The target is a PTS EIIB type-2 domain-containing protein from Bacillota, a member of a family associated with bacterial sugar uptake.

Target sequence: MLKIVTVCGLGVGSSLIMKITVDNAMAQLGVKCNIEHWDMGTVKGKECDLIVTTNGFKKQFADQDNVVFVENIVDVNEMKKALKTYLEAKSLL

Its site centres on a helix that begins with Val12, Gly13 and Ser14, presents the hydrophobic Leu16, Ile17 and Ile20, and carries the polar Lys19, Asp23 and Asn24. His37, Trp38 and Val74 flank this surface.

The binder is a helical minibinder of 86 residues, with this starting sequence: NPNAPLDIEKLIEILDKMGRPSFAVIRLIEEGRKEDPEVRRKLREFLRWYRVAMRYVMERSGNKLARQVARALREIRRELMDLVFN

Co-folded model of the target and the binder:
Amino acid sequence: MLKIVTVCGLGVGSSLIMKITVDNAMAQLGVKCNIEHWDMGTVKGKECDLIVTTNGFKKQFADQDNVVFVENIVDVNEMKKALKTYLEAKSLL
Amino acid sequence: NPNAPLDIEKLIEILDKMGRPSFAVIRLIEEGRKEDPEVRRKLREFLRWYRVAMRYVMERSGNKLARQVARALREIRRELMDLVFN
């Protein structure tokens, strides 16, 4: 089962909203996953297969290839496109 | 009005106020301090903001995101209560 962590800025509230958007997008893609939402300070200590975050954090994750970036945390269609591209590249779709 | 627009910025603010004490509980338990009175104090703080968050989203239950947030809040509360008392 794919383990996804959502992280968004300083606030844990936005990472929860992002988790909901990811859950909706992954359901539409038909992919089972476990999603946790965390703050930026905690995410480094979490084991996961994929990190979903926003474009503002590209530098923080520059040395990782398991990160998906989105602009609008409530946009299910944007999220779905970004996740689909990632999953196809990893042969998980 | 259950069809009223959901204010995303306000929802994020409320969820952040709820989330801070919830993560504090988790960290304390991870440190082996499950019986520390601070765990119960932070749990009470979480429950106060949980009620604010639930009231806000339930008053807007015609909005799909609000209903999804309500479901997520119930899951978080259940998991946190289980962590503290089991």

It meets the target through its first and third helices. Each trial mutates the best design so far, called the current lead, and is compared with it. All structures and outcomes here are computed predictions rather than measurements, and real binding may differ.

## Trial 1: L15F

L15F is expected to reduce affinity greatly. Leu15, in the binder's first helix, rests against the target's Gly13, Leu16 and Ile17. With phenylalanine, the model cannot place the binder reliably, which suggests that a rigid ring fits poorly so close to the target helix.

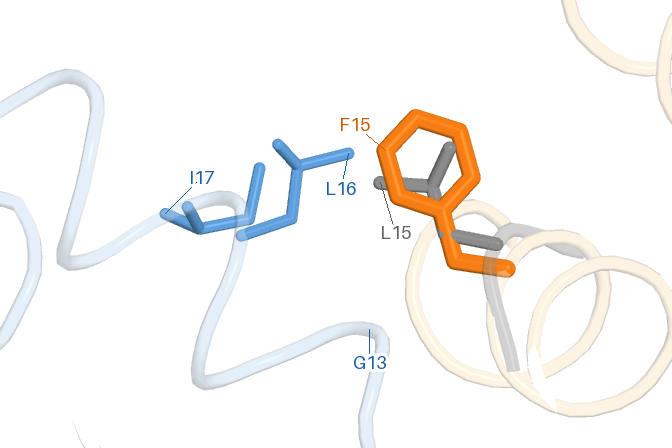
L15F, with the variant overlaid on the earlier pose, showing the old side chain in gray, the new in orange, and target Gly13, Leu16 and Ile17 in blue. These views use one predicted model apiece and draw its polar contacts as dashes; the text follows the consensus of the predictions, so the two can differ.

## Trial 2: D16A

With D16A, computed binding goes down. The binder's Asp16 hydrogen-bonds to the backbone of target Val12, at the start of a helix, where exposed amide groups often welcome a carboxylate. Alanine's side chain cannot make that bond, and the variant's placement is uncertain.

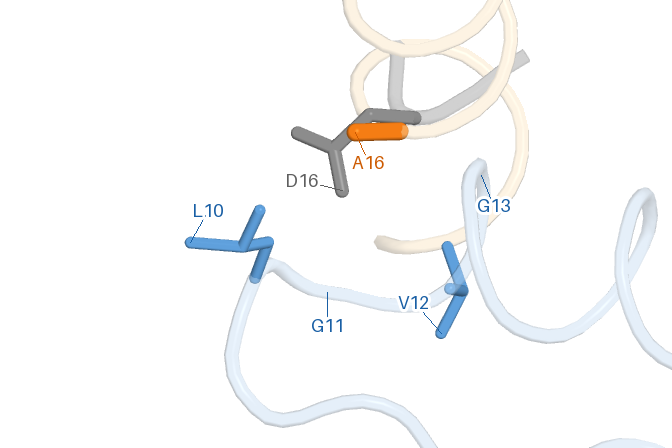
D16A beside target Leu10, Gly11, Val12 and Gly13.

## Trial 3: A72L

A72L is predicted to be harmless but brings no clear gain, so it is not kept. Ala72, in the binder's third helix, only grazes target Leu16 and Ile20, whereas leucine lies against both and against Lys19. Elsewhere, binder Ile8 gains contact with target Val74 while binder Leu15 loses target Leu16, so the changes may cancel.

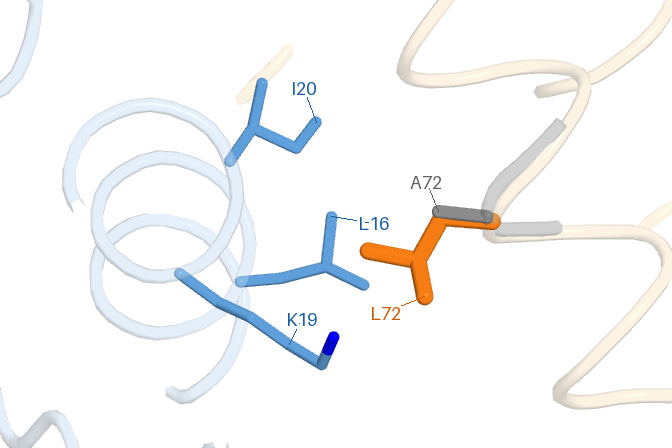
A72L with target Leu16, Lys19 and Ile20.

## Trial 4: G19L+M58E

G19L+M58E is far inferior by the score. The binder's Gly19, in the first helix, just brushes target Val12, and its Met58, in the second, has no consistent target contact. The variant yields no dependable complex. Leucine may crowd the interface, but its effect cannot be separated from that of the new charge.

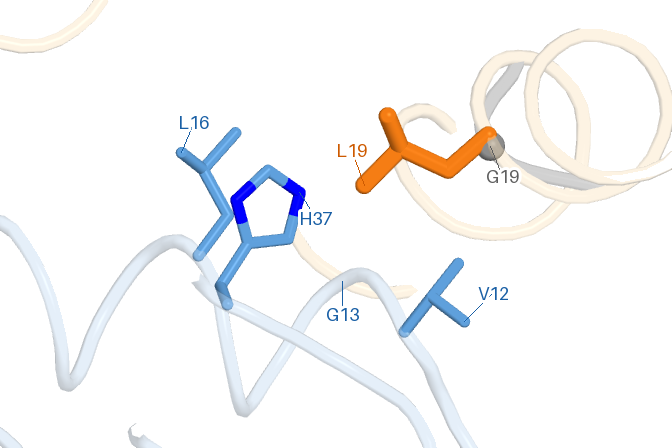
G19L, with the variant overlaid on the earlier pose, near target Val12, Gly13, Leu16 and His37.

## Trial 5: Q68D

Q68D is expected to enhance affinity, and the variant becomes the current lead. At this third-helix position, glutamine and aspartate both touch target Ile20 and hydrogen-bond to target Asn24. The contacts therefore leave the gain unexplained, though the shorter side chain or its negative charge could contribute.

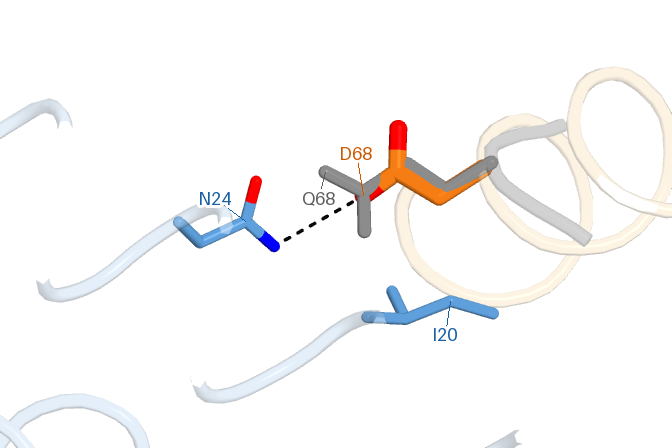
Q68D with target Ile20 and Asn24.

## Trial 6: D16S

D16S makes the design much less likely to bind, by the model. In the current lead, Asp16 touches target Gly11 as well as bonding to the Val12 backbone. Serine, like alanine, leaves the binding mode unresolved. Polarity alone seems insufficient without aspartate's reach or charge.

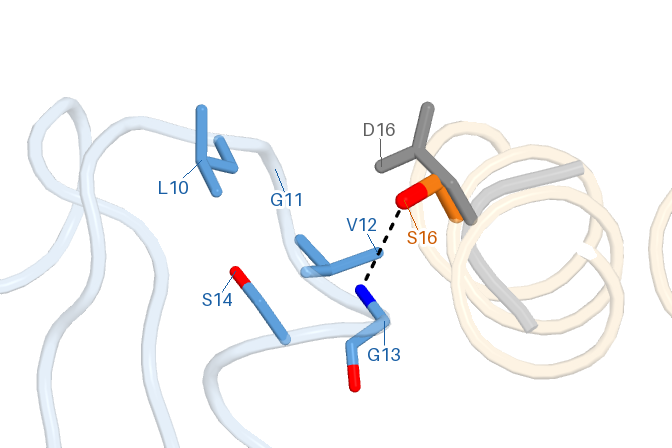
D16S beside the target stretch from Leu10 to Ser14.

## Trial 7: A72E

With A72E, computed binding goes up, and the mutation joins Q68D in the current lead. Where alanine meets only target Ile20, glutamate lies along Leu16 and Ile20 and forms a salt bridge with Lys19. Leucine reaches the same residues without benefit, so charge pairing is the likely advantage.

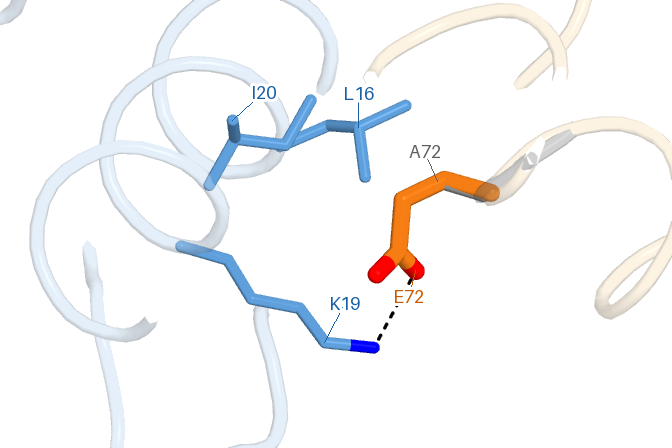
A72E with target Leu16, Lys19 and Ile20.

## Trial 8: L65I+I76M

L65I+I76M, both in the third helix, is predicted to be harmful. Binder Leu65 lightly touches target Ile17, Ile20 and Val74, while isoleucine settles against Val74. Binder Ile76 sits firmly on target Leu16, while methionine only skims Leu16 and His37. Binder Phe23 also loses target His37. These losses may outweigh the gain, although neither mutation is tested alone.

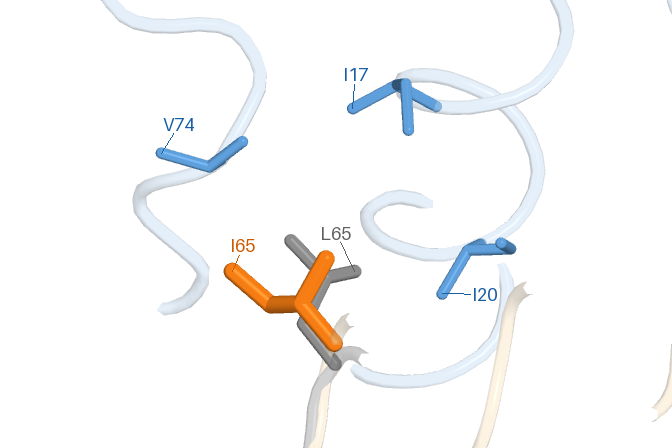
L65I with target Ile17, Ile20 and Val74.

## Trial 9: L11T+I26K

L11T+I26K is superior by the score, and both first-helix mutations are carried forward. Threonine loosens the contact that binder Leu11 makes with target Ile17, and position 26 has no persistent target contact in either design. Meanwhile, binder Asp16 gains a hydrogen bond to the target's Gly13 backbone, and binder Glu72 adds packing against target Lys19. The benefit may thus be indirect, and cannot be assigned to either mutation.

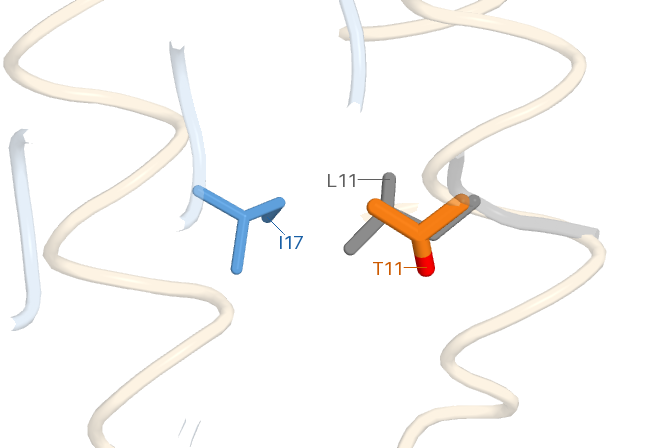
L11T beside target Ile17.

## Trial 10: F23Y+I76L

F23Y+I76L is expected to reduce affinity. Phe23, in the binder's first helix, nestles against target Val12, His37 and Trp38. Tyrosine keeps these partners, adds Asp39 and hydrogen-bonds to the His37 backbone. However, binder Leu76 lacks isoleucine's hold on target Leu16, and binder Leu15 loses that residue too. Uncovering Leu16 plausibly costs more than the new bond returns, but tyrosine's own effect remains unknown.

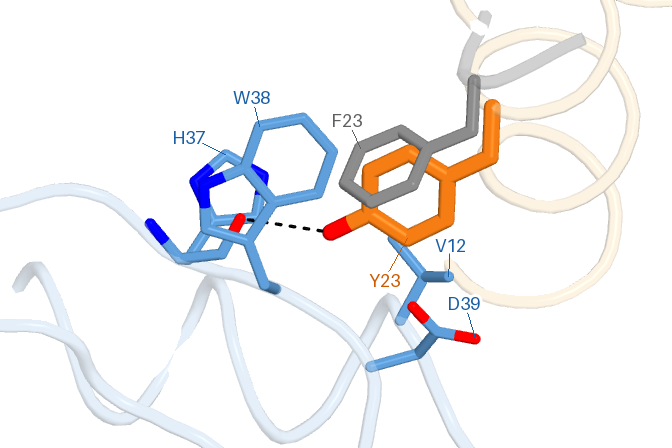
F23Y with target Val12, His37, Trp38 and Asp39.

## Trial 11: L15F

L15F, now made in the updated lead, sends computed binding sharply down. The ring touches target Gly13 and Ile17 but gives up Leu16, and the binder shifts. Its Leu6, Ile8 and Thr11 pick up target Val74, Asn72 and Ile17, respectively, while its Ile8, Ile12 and Asp16 lose target Val74, Gly13 and Gly11. The ring apparently fits only by displacing its neighbours.

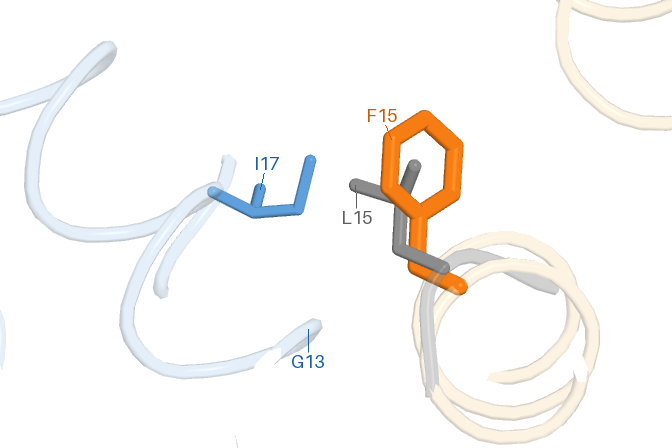
L15F, with the old binder overlaid on the new pose, beside target Gly13 and Ile17.

## Trial 12: L65V+E72R

L65V+E72R is predicted to be very harmful. In the current lead, Leu65 contacts target Ile20, and Glu72 spans target Leu16 and Ile20 while pairing with Lys19. No trustworthy arrangement emerges for the variant. Arginine probably repels the lysine, though the shorter valine may share responsibility.

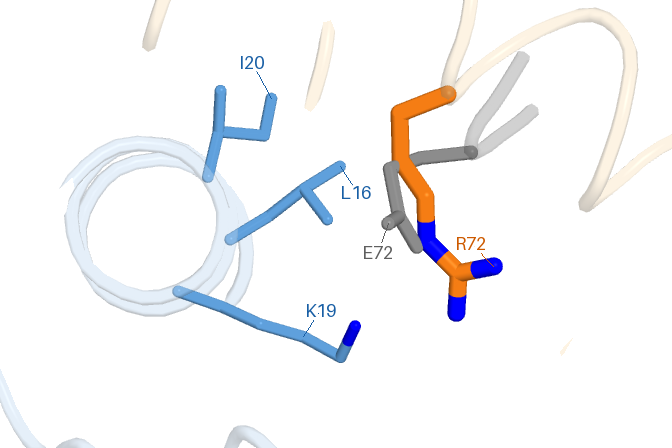
E72R with target Leu16, Lys19 and Ile20.

## Trial 13: E72Y

E72Y is inferior by the score. Tyrosine preserves the packing against target Leu16, Lys19 and Ile20, but exchanges the salt bridge for a hydrogen bond to target Asp23. Binder Asp16 also loses touch with target Gly11. A neutral hydrogen bond appears to be an incomplete substitute for the charge pair.

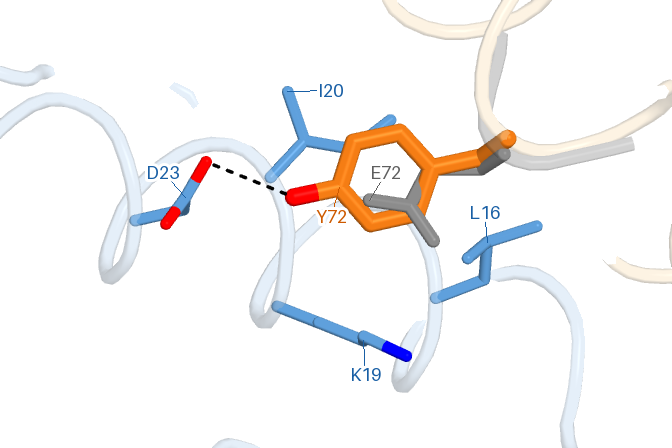
E72Y with target Leu16, Lys19, Ile20 and Asp23.

## Trial 14: L73Y

L73Y leaves the design far less likely to bind, by the model. Leu73, in the binder's third helix, scarcely reaches target Leu16. Tyrosine makes fuller contact, but binder Ile76 loses its own. The ring may displace a better-fitting neighbour, although the contacts hardly account for so large a decline.

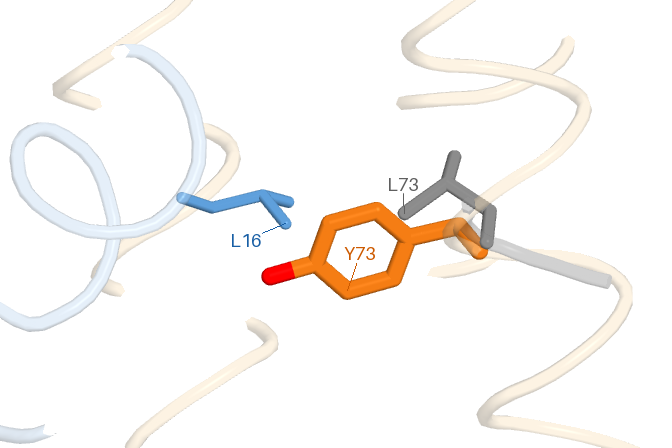
L73Y beside target Leu16.

## Trial 15: D68N

With D68N, computed binding goes down. Asparagine stays against target Ile20 but lacks aspartate's hydrogen bond to target Asn24. Since the similarly sized asparagine and the hydrogen-bonding glutamine both trail aspartate, the carboxylate itself probably matters.

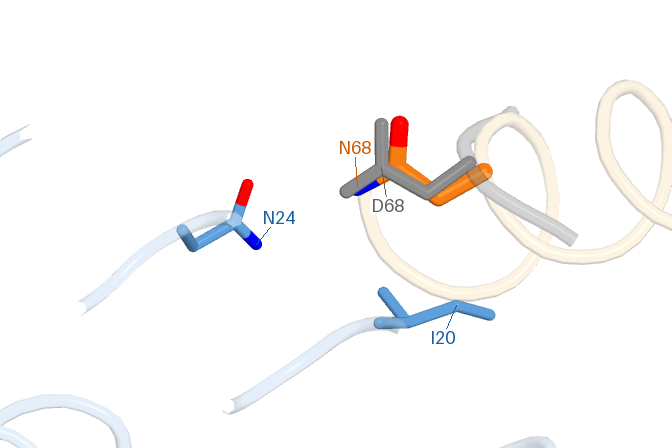
D68N with target Ile20 and Asn24.

## Trial 16: G19I+V69I

G19I+V69I is far inferior by the score. Binder Gly19 lies at the edge of target Val12, and binder Val69, in the third helix, rests on target Ile20. With both enlarged, the model finds no convincing placement. As with G19L+M58E, crowding at position 19 is plausible but unproven.

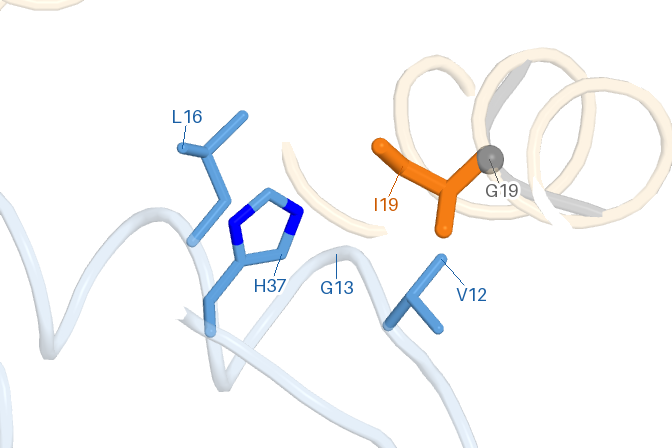
G19I, with the variant overlaid on the earlier pose, near target Val12, Gly13, Leu16 and His37.

## Trial 17: L15E

L15E is expected to reduce affinity severely. Glutamate retains leucine's contact with target Gly13 but loses Leu16 and Ile17, and binder Glu72 packs less closely with target Lys19. A charged group probably suits this hydrophobic patch poorly. Together with L15F, this suggests that the position needs both leucine's shape and its nonpolar character.

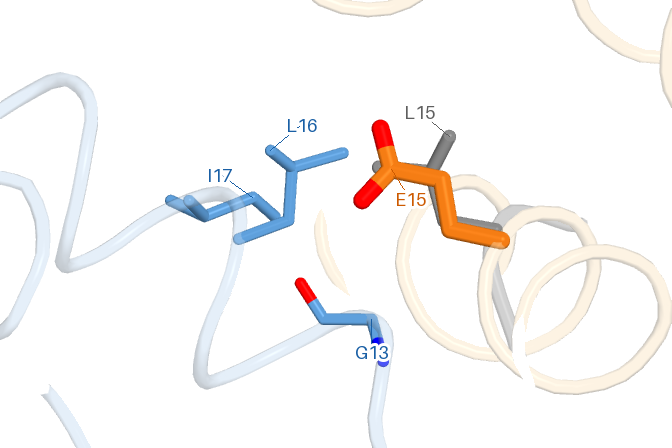
L15E with target Gly13, Leu16 and Ile17.

## What the predictions favor

The best design carries L11T+I26K+Q68D+A72E and is far superior to the start by the score.

Final sequence: NPNAPLDIEKTIEILDKMGRPSFAVKRLIEEGRKEDPEVRRKLREFLRWYRVAMRYVMERSGNKLARDVARELREIRRELMDLVFN

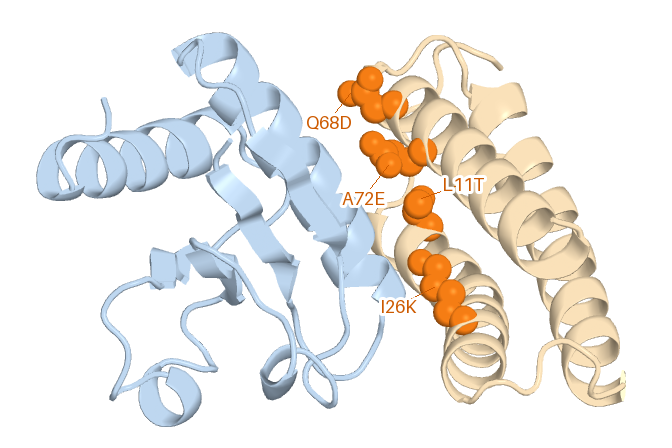
The final complex, with the target in pale blue, the binder in pale orange and the side chains that differ from the start as orange spheres.

The predictions favor a binder that covers the target's Leu16, Ile17 and Ile20 with aliphatic side chains and places carboxylates around them. On the first helix, they favor Leu15 against the target helix and Asp16 bonded to the backbone of target Val12 and Gly13. Binder Ile8, Ile12 and Phe23 extend the interface from target Val74 to Trp38. Binder Thr11 and Lys26 are supported only as a pair.

On the third helix, the preferred residues are Asp68, which joins binder Lys64 in bonding to target Asn24, and Glu72, which pairs with target Lys19. Binder Leu65 and Val69 cover target Ile20, and binder Ile76 covers target Leu16.

The predictions argue against phenylalanine or glutamate at binder position 15, tyrosine at 73, and removal of the carboxylates at 16, 68 or 72. Paired mutations suggest, less firmly, keeping position 19 small and retaining isoleucine at 76. Above all, they discourage buying a new contact at the expense of packing around target Leu16.